Fitting an Antibody to an Acidic Face of Mycobacterial Persistence Regulator A

A protein surface that mixes carboxylates with aromatic and aliphatic side chains poses a problem of balance. Charged groups give up water reluctantly and need polar partners in return, while the nonpolar groups beside them need a close steric fit. Such a site was presented by the target here, Mycobacterial persistence regulator A from Legionellaceae, whose sequence may represent one domain of the protein.

The target sequence was: MNQSKIFIIDDNEELCESLQFLFSTTYELQPQIYYNPQVFLEEFSQENTGCLIVDIFMPYMNGLDLIKRVKEINKKVKIIILSGNGGGNTASKALEAGADAFIKKPFGISELLDKVSAFLNK

The starting binder was an antibody Fv: VH: QVQLVQSGAEVKKPGASVKVSCKASGYTSTRYFIHWVRQAPGQGLEWMGEIFSNRGIINYNEKFKSRVTMTRDTSTSTVYMELSSLRSEDTAVYYCARINKYGGFALWGQGTTVTVSS VL: DIQMTQSPSSLSASVGDRVTITCRASQGINNKLAWYQQKPGKAPKLLIYSATTLNTGVPSRFSGSGSGTDFTFTISSLQPEDIATYYCQQIKTMPPTFGQGTKLEIK

Structure prediction before any mutation:
Amino acid sequence: MNQSKIFIIDDNEELCESLQFLFSTTYELQPQIYYNPQVFLEEFSQENTGCLIVDIFMPYMNGLDLIKRVKEINKKVKIIILSGNGGGNTASKALEAGADAFIKKPFGISELLDKVSAFLNK
Amino acid sequence: QVQLVQSGAEVKKPGASVKVSCKASGYTSTRYFIHWVRQAPGQGLEWMGEIFSNRGIINYNEKFKSRVTMTRDTSTSTVYMELSSLRSEDTAVYYCARINKYGGFALWGQGTTVTVSS
Amino acid sequence: DIQMTQSPSSLSASVGDRVTITCRASQGINNKLAWYQQKPGKAPKLLIYSATTLNTGVPSRFSGSGSGTDFTFTISSLQPEDIATYYCQQIKTMPPTFGQGTKLEIK
């Protein structure tokens, strides 16, 4: 099981690579990338800690369902939802599912870093 | 070494139901997703839905939602797909499958032929 | 639903030929496109995912290219064992959808 304090789950490969570069240079950590939420959920356990960055709209399994399952496994993991499609009450649905923060795409780098720093006590 | 092994062929009459099983072997985890895809004779592939072996996640293609039920038995590492109110156009090979981390179907069961005839 | 249109629906080629199959999505799907090979009586086999990435164990004569709406699958030097039907699949938008297939025969 990984030792990463940052997990990124998004099917957009270019975005994931950009975030990986950002977090590796900013926190000297290698975030663990998942393009598929189902693979993440199969590997995730209660020993995993840190911050999870999740796109809400993904094929096969939406981020709302993922949030609920992660919190059932380990309530201590902090979850940041990213969404480029804010249909209706998307932010309130994410928070009701257990997300700890919601960031609308497109987002500023500083906004994301501030949330992650707060959740990792940085 | 993971394999998906499906139940055998079925012959059904219109209006009946069929329940196809898919057993996961070689897995060390009790948590996995199984997808169902069907293929009518001489036709392409059609995604029917998915089920998580853990409770609470089942997603159906809207086309089948009123007639399909997916269930699981964790003690035997088996998931089931049941299609009700069968019609002749439901004659097909039914596959269970698992996606890889990029969303492609990398692992498939051997398929279960269901024939619906009067 | 996103429609996936393959061309051609069938083709015949000689061993050693370069074979090209195209797939067009009815709307943009980025690189979320897979290619499958299916032989008679068998389940489909994943060849390519993410439009261009070969699945483990797939021979290098197979390749994929494209993004957005227009995608191409190529066999650089056709082999006798490549007789099959080939399918593209989009996985960007639910439900995932497949092309109608391209039947490949050897002359």

All structures and outcomes were computed, so every statement about binding is a prediction with no measured affinity behind it. Residues are numbered sequentially along each chain, without an antibody numbering scheme. Binder residues carry the label VH or VL, and unlabelled residues belong to the target.

In the starting model, VH lay across a helix bearing Gln38, Leu41 and Glu42, while VL faced the acidic Asp11 and Glu13. Both chains met the loop containing Tyr60. Each step made one mutation in the working design, meaning the best design found up to that point, and was judged against it.

The first step was VL Thr53Arg, in CDR-L2, where the threonine had no consistent contact with the target. With this mutation, the starting design was predicted to be outperformed as a binder. The arginine formed salt bridges with Glu13 and Glu17, although elsewhere a backbone hydrogen bond between VH Arg55 and Arg69 disappeared. The long cationic side chain probably helped by reaching helix carboxylates that threonine could not. The mutation was carried forward.

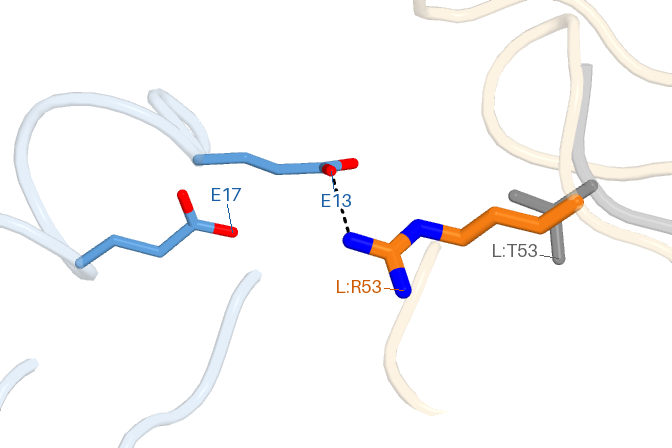
VL Thr53Arg is shown with Glu13 and Glu17, with the old side chain in gray, the new one in orange and target residues in blue. In every panel, a dashed line is a polar contact in that particular model; the text goes by what most predictions agree on, which may be fewer bonds.

Next came VH Tyr102Arg, in CDR-H3, where the tyrosine rested against Glu13 and Tyr35. Once this mutation was made, the predicted interaction was weakened. The variant could not be placed on the target with confidence, so its contacts offered no explanation, though losing the ring's flat packing surface was a plausible cause. The tyrosine stayed.

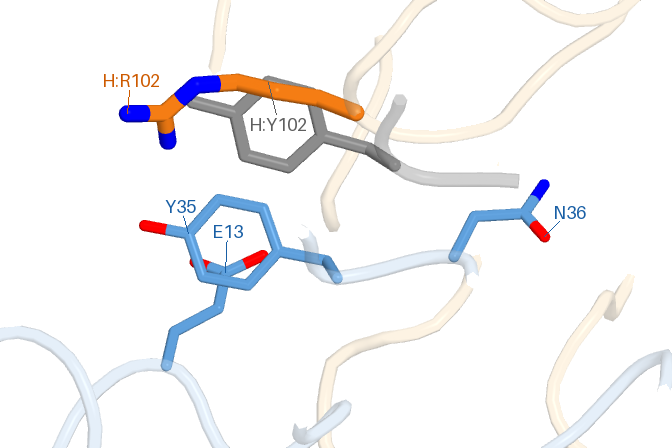
VH Tyr102Arg is shown with Glu13, Tyr35 and Asn36.

The following step, VH Ile57Asp, replaced a CDR-H2 residue that lay against Met61 and Arg69. In sum, the prediction was a neutral change. The aspartate remained against Arg69 and formed a salt bridge with it, but no longer touched Met61. The new ion pair may simply have offset the lost nonpolar contact and the cost of desolvating a carboxylate. The working design kept its isoleucine.

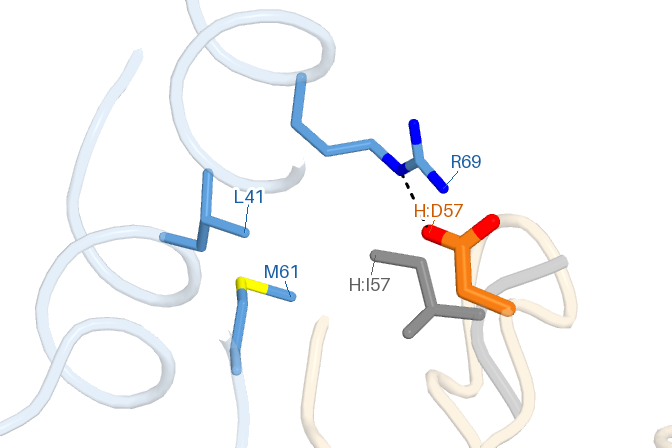
VH Ile57Asp is shown with Leu41, Met61 and Arg69.

VH His35Gln altered a CDR-H1 histidine that hydrogen-bonded to Gln38 and pressed against Tyr60. The mutant was expected to bind far less avidly than the working design. No reliable model of the complex emerged. Glutamine can also form hydrogen bonds, but it is flexible and lacks a ring, so it may have been unable to serve both neighbors as the rigid imidazole did. The histidine was retained.

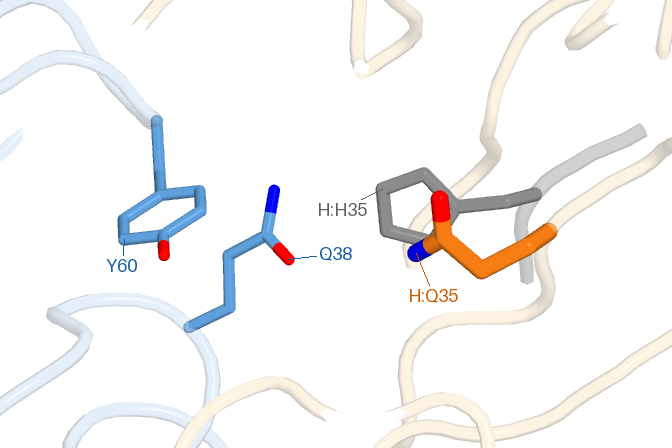
VH His35Gln is shown with Gln38 and Tyr60.

Also in CDR-H1, VH Arg31Lys replaced an arginine that donated hydrogen bonds to the backbone of Leu41 and Phe44. The computed outcome for engagement of the target was an improvement. The lysine kept the bond to Phe44, gave up the one to Leu41 and lay against Glu42. Its slimmer cationic tip may have fitted the end of this helix more comfortably, although the contacts alone did not clearly account for the gain. The mutation joined the working design.

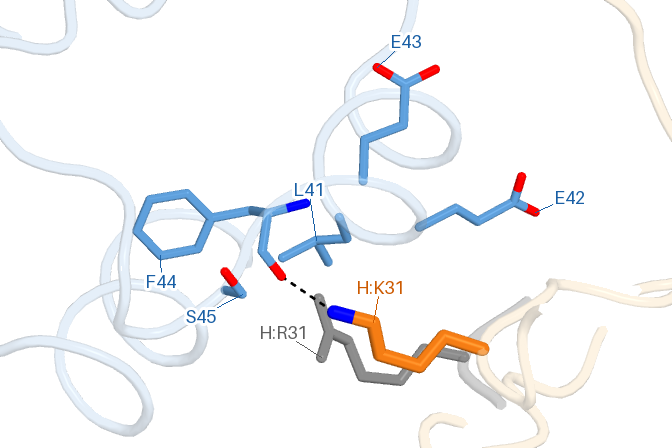
VH Arg31Lys is shown with the target segment from Leu41 to Ser45.

VH Arg55His changed a CDR-H2 residue that by then only grazed Glu72 and Ile73. Given this mutation, the working design was predicted to remain the better binder. The histidine settled against Arg69, and VH Lys101 gained a backbone hydrogen bond to Asn36, but VH Phe33 lost contact with Met61. That loss, or the removal of a positive charge near Glu72, may have outweighed the additions. The arginine stayed.

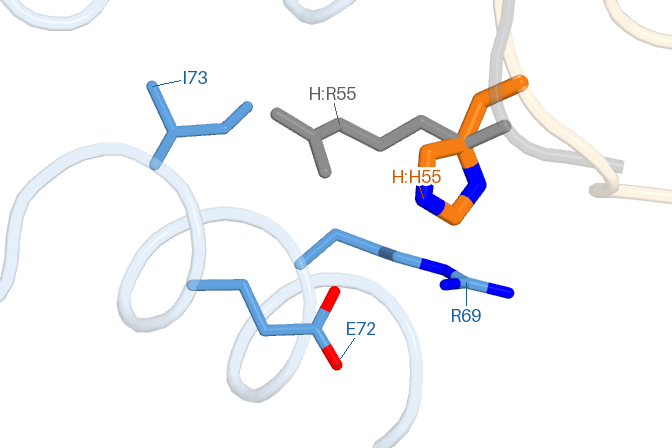
VH Arg55His is shown with Arg69, Glu72 and Ile73.

In CDR-L3, VL Met94Leu exchanged a residue that leaned on Tyr60. After the mutation, the modelled interaction was about as strong as before. Leucine made the same contact, suggesting that either nonpolar side chain could cover this part of the ring. Methionine was retained.

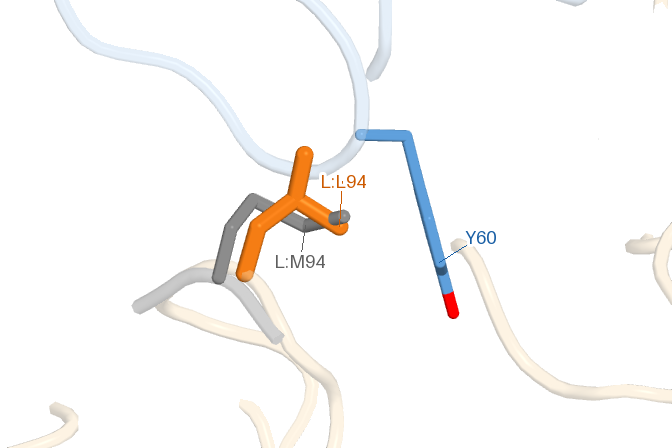
VL Met94Leu is shown with Tyr60.

VH Tyr102Arg was then tried in the design that now carried VH Lys31, with the tyrosine still lying against Glu13 and Tyr35. The prediction amounted to a large setback. This time the model showed the arginine forming a salt bridge with Glu13 and touching Tyr35. However, Tyr60 lost both its contact with VH His35 and its hydrogen bond with the backbone of VH Gly103. The local ion pair seemed to come at the price of a poorer fit around Tyr60, and the mutation was set aside.

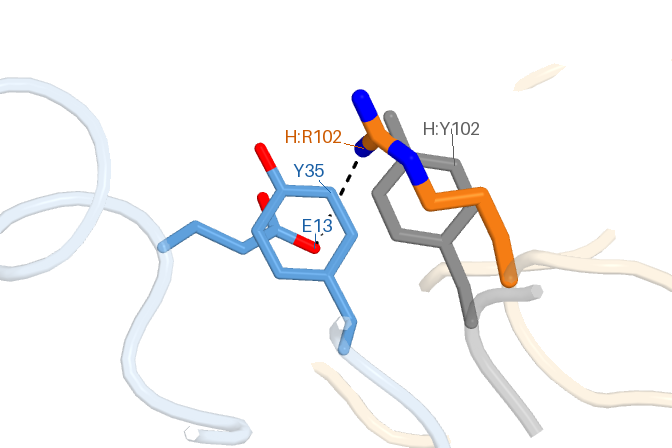
VH Tyr102Arg is shown with Glu13 and Tyr35.

The neighboring CDR-H3 position was changed by VH Gly103Ile. The glycine had hydrogen-bonded to Tyr60 through its backbone. This mutant was expected to bind much more weakly than the working design, and its placement on the target was uncertain. Glycine permits close approach and unusual backbone angles, so a bulky, beta-branched replacement probably crowded the interface or distorted the loop. Glycine was kept.

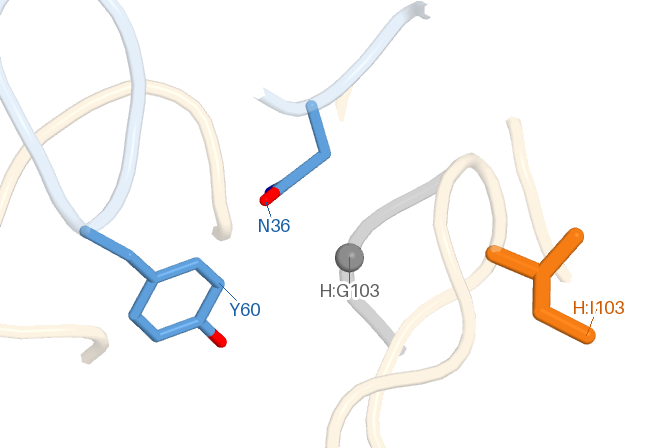
VH Gly103Ile, laid onto the pose of the earlier design, is shown with Asn36 and Tyr60.

VH Phe33Asn replaced a CDR-H1 ring that spread across Gln38, Leu41, Glu42 and Met61, at a position whose backbone also hydrogen-bonded to Glu42. The predicted result for target engagement was a large loss. No dependable bound structure was obtained. A small polar amide would be unlikely to cover the nonpolar surface of Leu41 and Met61 as a phenyl ring did. The phenylalanine remained.

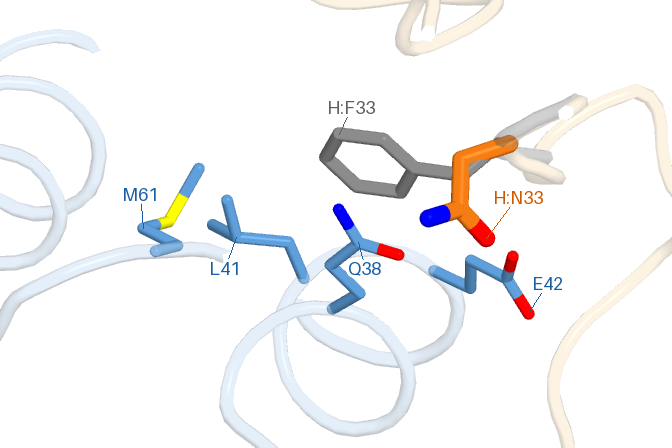
VH Phe33Asn, laid onto the pose of the earlier design, is shown with Gln38, Leu41, Glu42 and Met61.

In CDR-L2, VL Ser50Asp changed a serine that hydrogen-bonded to Glu13. Were it adopted, the prediction was that the previous working design would be by far the better binder. The variant had no trustworthy docked position. The likely reason was electrostatic, since a hydroxyl can donate a hydrogen bond to glutamate, whereas an ionized aspartate cannot and repels it. The serine stayed.

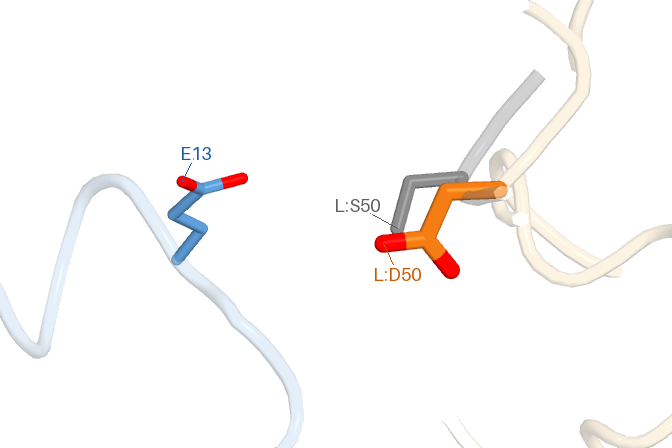
VL Ser50Asp is shown with Glu13.

VL Ile91Tyr replaced a CDR-L3 isoleucine that sat against Tyr60. Once the mutation was in place, the predicted interaction was greatly strengthened. The new tyrosine touched Pro59 as well as Tyr60, and VH Phe52 gained a contact with Glu42. Aromatic rings pack well against proline and against one another, so the larger side chain probably filled space that isoleucine had left open. This variant became the working design.

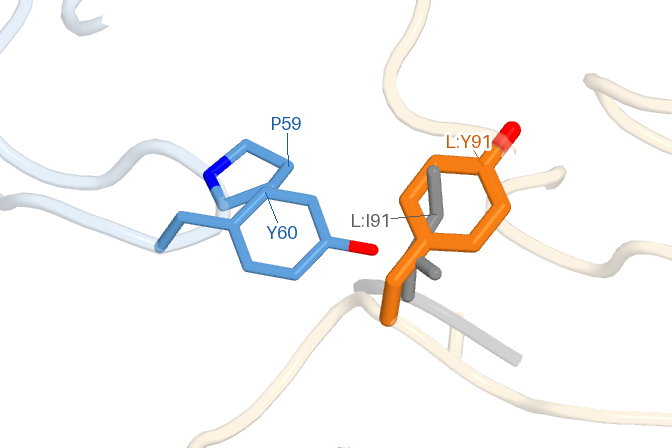
VL Ile91Tyr is shown with Pro59 and Tyr60.

In CDR-L1, VL Lys32Tyr changed a lysine that lay against Asp11 and Pro59, hydrogen-bonded to the Asp11 backbone and formed a salt bridge with Glu13. On balance, the prediction was a setback. The tyrosine still touched Asp11 and Pro59 and hydrogen-bonded to Asp11, but the salt bridge was gone. VL Ser50 also lost its bond to Glu13, while VH Phe105 and VL Pro96 lost contact with Tyr60. A neutral ring apparently could not replace a cation between these acidic residues, and its bulk may have shifted the neighbors. Lysine was retained.

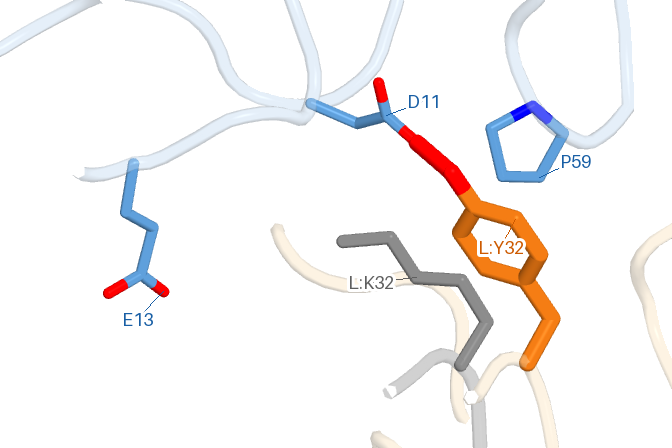
VL Lys32Tyr is shown with Asp11, Glu13 and Pro59.

VL Met94Leu was revisited with VL Tyr91 now present in the same loop and the methionine still touching Tyr60. The mutant was expected to bind about as well as the working design. Leucine again preserved the contact, and VH Lys101 picked up one with Val39 to no evident benefit. The position appeared indifferent to the choice between these side chains, and methionine stayed.

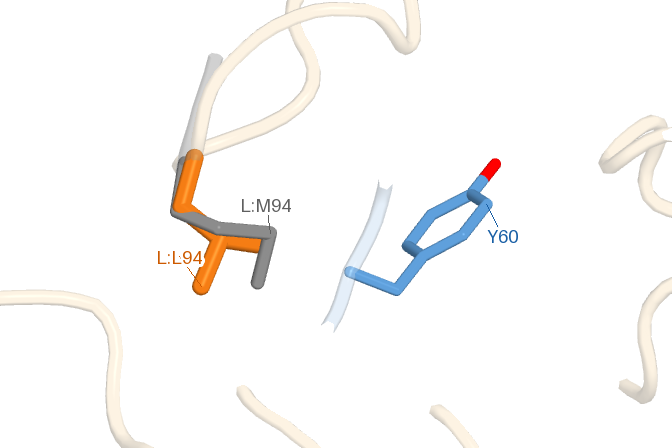
VL Met94Leu is shown with Tyr60.

VH Tyr102Arg was also tested alongside VL Tyr91, again replacing the ring that rested on Glu13 and Tyr35. The computed effect on engagement was a loss. The arginine paired with Glu13 and touched Tyr35, but VL Lys32 lost its own salt bridge to Glu13, and VH Phe105 and VL Pro96 parted from Tyr60. Here the arginine may merely have displaced an existing partner of Glu13. Taken together, the results at this position suggested that the aromatic ring supported the surrounding fit in a way that added charge did not. The mutation was not kept.

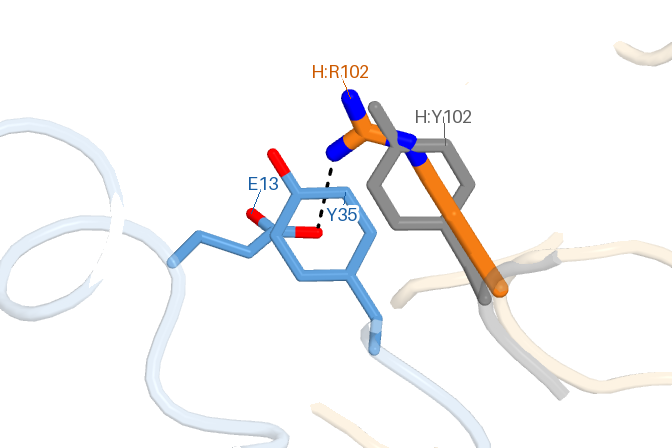
VH Tyr102Arg is shown with Glu13 and Tyr35.

The best design overall therefore combined VL Thr53Arg, VH Arg31Lys and VL Ile91Tyr. It was predicted to bind far better than the starting antibody, and its interface was modelled with confidence. In that model VL Arg53 kept its salt bridge with Glu13, though not the one with Glu17.

The final sequence was: VH: QVQLVQSGAEVKKPGASVKVSCKASGYTSTKYFIHWVRQAPGQGLEWMGEIFSNRGIINYNEKFKSRVTMTRDTSTSTVYMELSSLRSEDTAVYYCARINKYGGFALWGQGTTVTVSS VL: DIQMTQSPSSLSASVGDRVTITCRASQGINNKLAWYQQKPGKAPKLLIYSATRLNTGVPSRFSGSGSGTDFTFTISSLQPEDIATYYCQQYKTMPPTFGQGTKLEIK

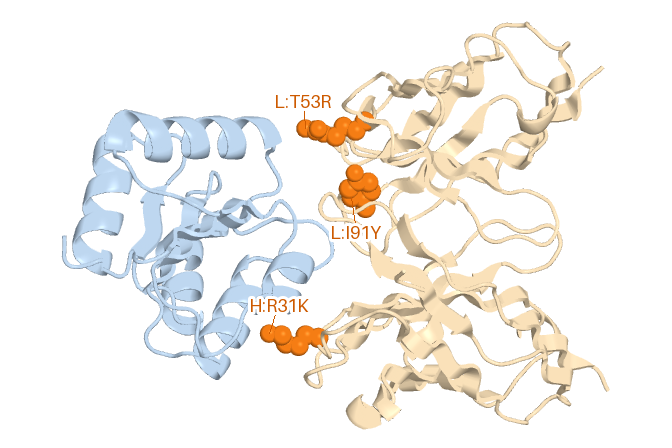
The whole final complex is shown with the target in pale blue, the binder in pale orange and the side chains that differ from the start as orange spheres.

The predictions favored a binder that enclosed Pro59 and Tyr60 closely, with a tyrosine at VL 91, a histidine at VH 35 and a glycine at VH 103. Methionine and leucine served equally at VL 94. Along the Gln38 to Glu42 helix, they favored an aromatic ring at VH 33 and lysine over arginine at VH 31. VH Glu50 and VH Arg98 supplied polar partners for Gln38 and Glu42, although neither was varied. At the edge near Arg69, isoleucine and aspartate were comparable at VH 57, and arginine was preferred to histidine at VH 55.

Around Asp11 and Glu13, the predictions favored cations at VL 32 and VL 53, a neutral hydrogen-bond donor at VL 50 and a tyrosine at VH 102. They argued against placing a carboxylate beside Glu13, adding bulk at VH 103, or giving up the rings at VH 33, VH 35 and VH 102. Positive charge was favored where it reached the acidic surface from a previously idle position, but not where it replaced a ring already packed against the target.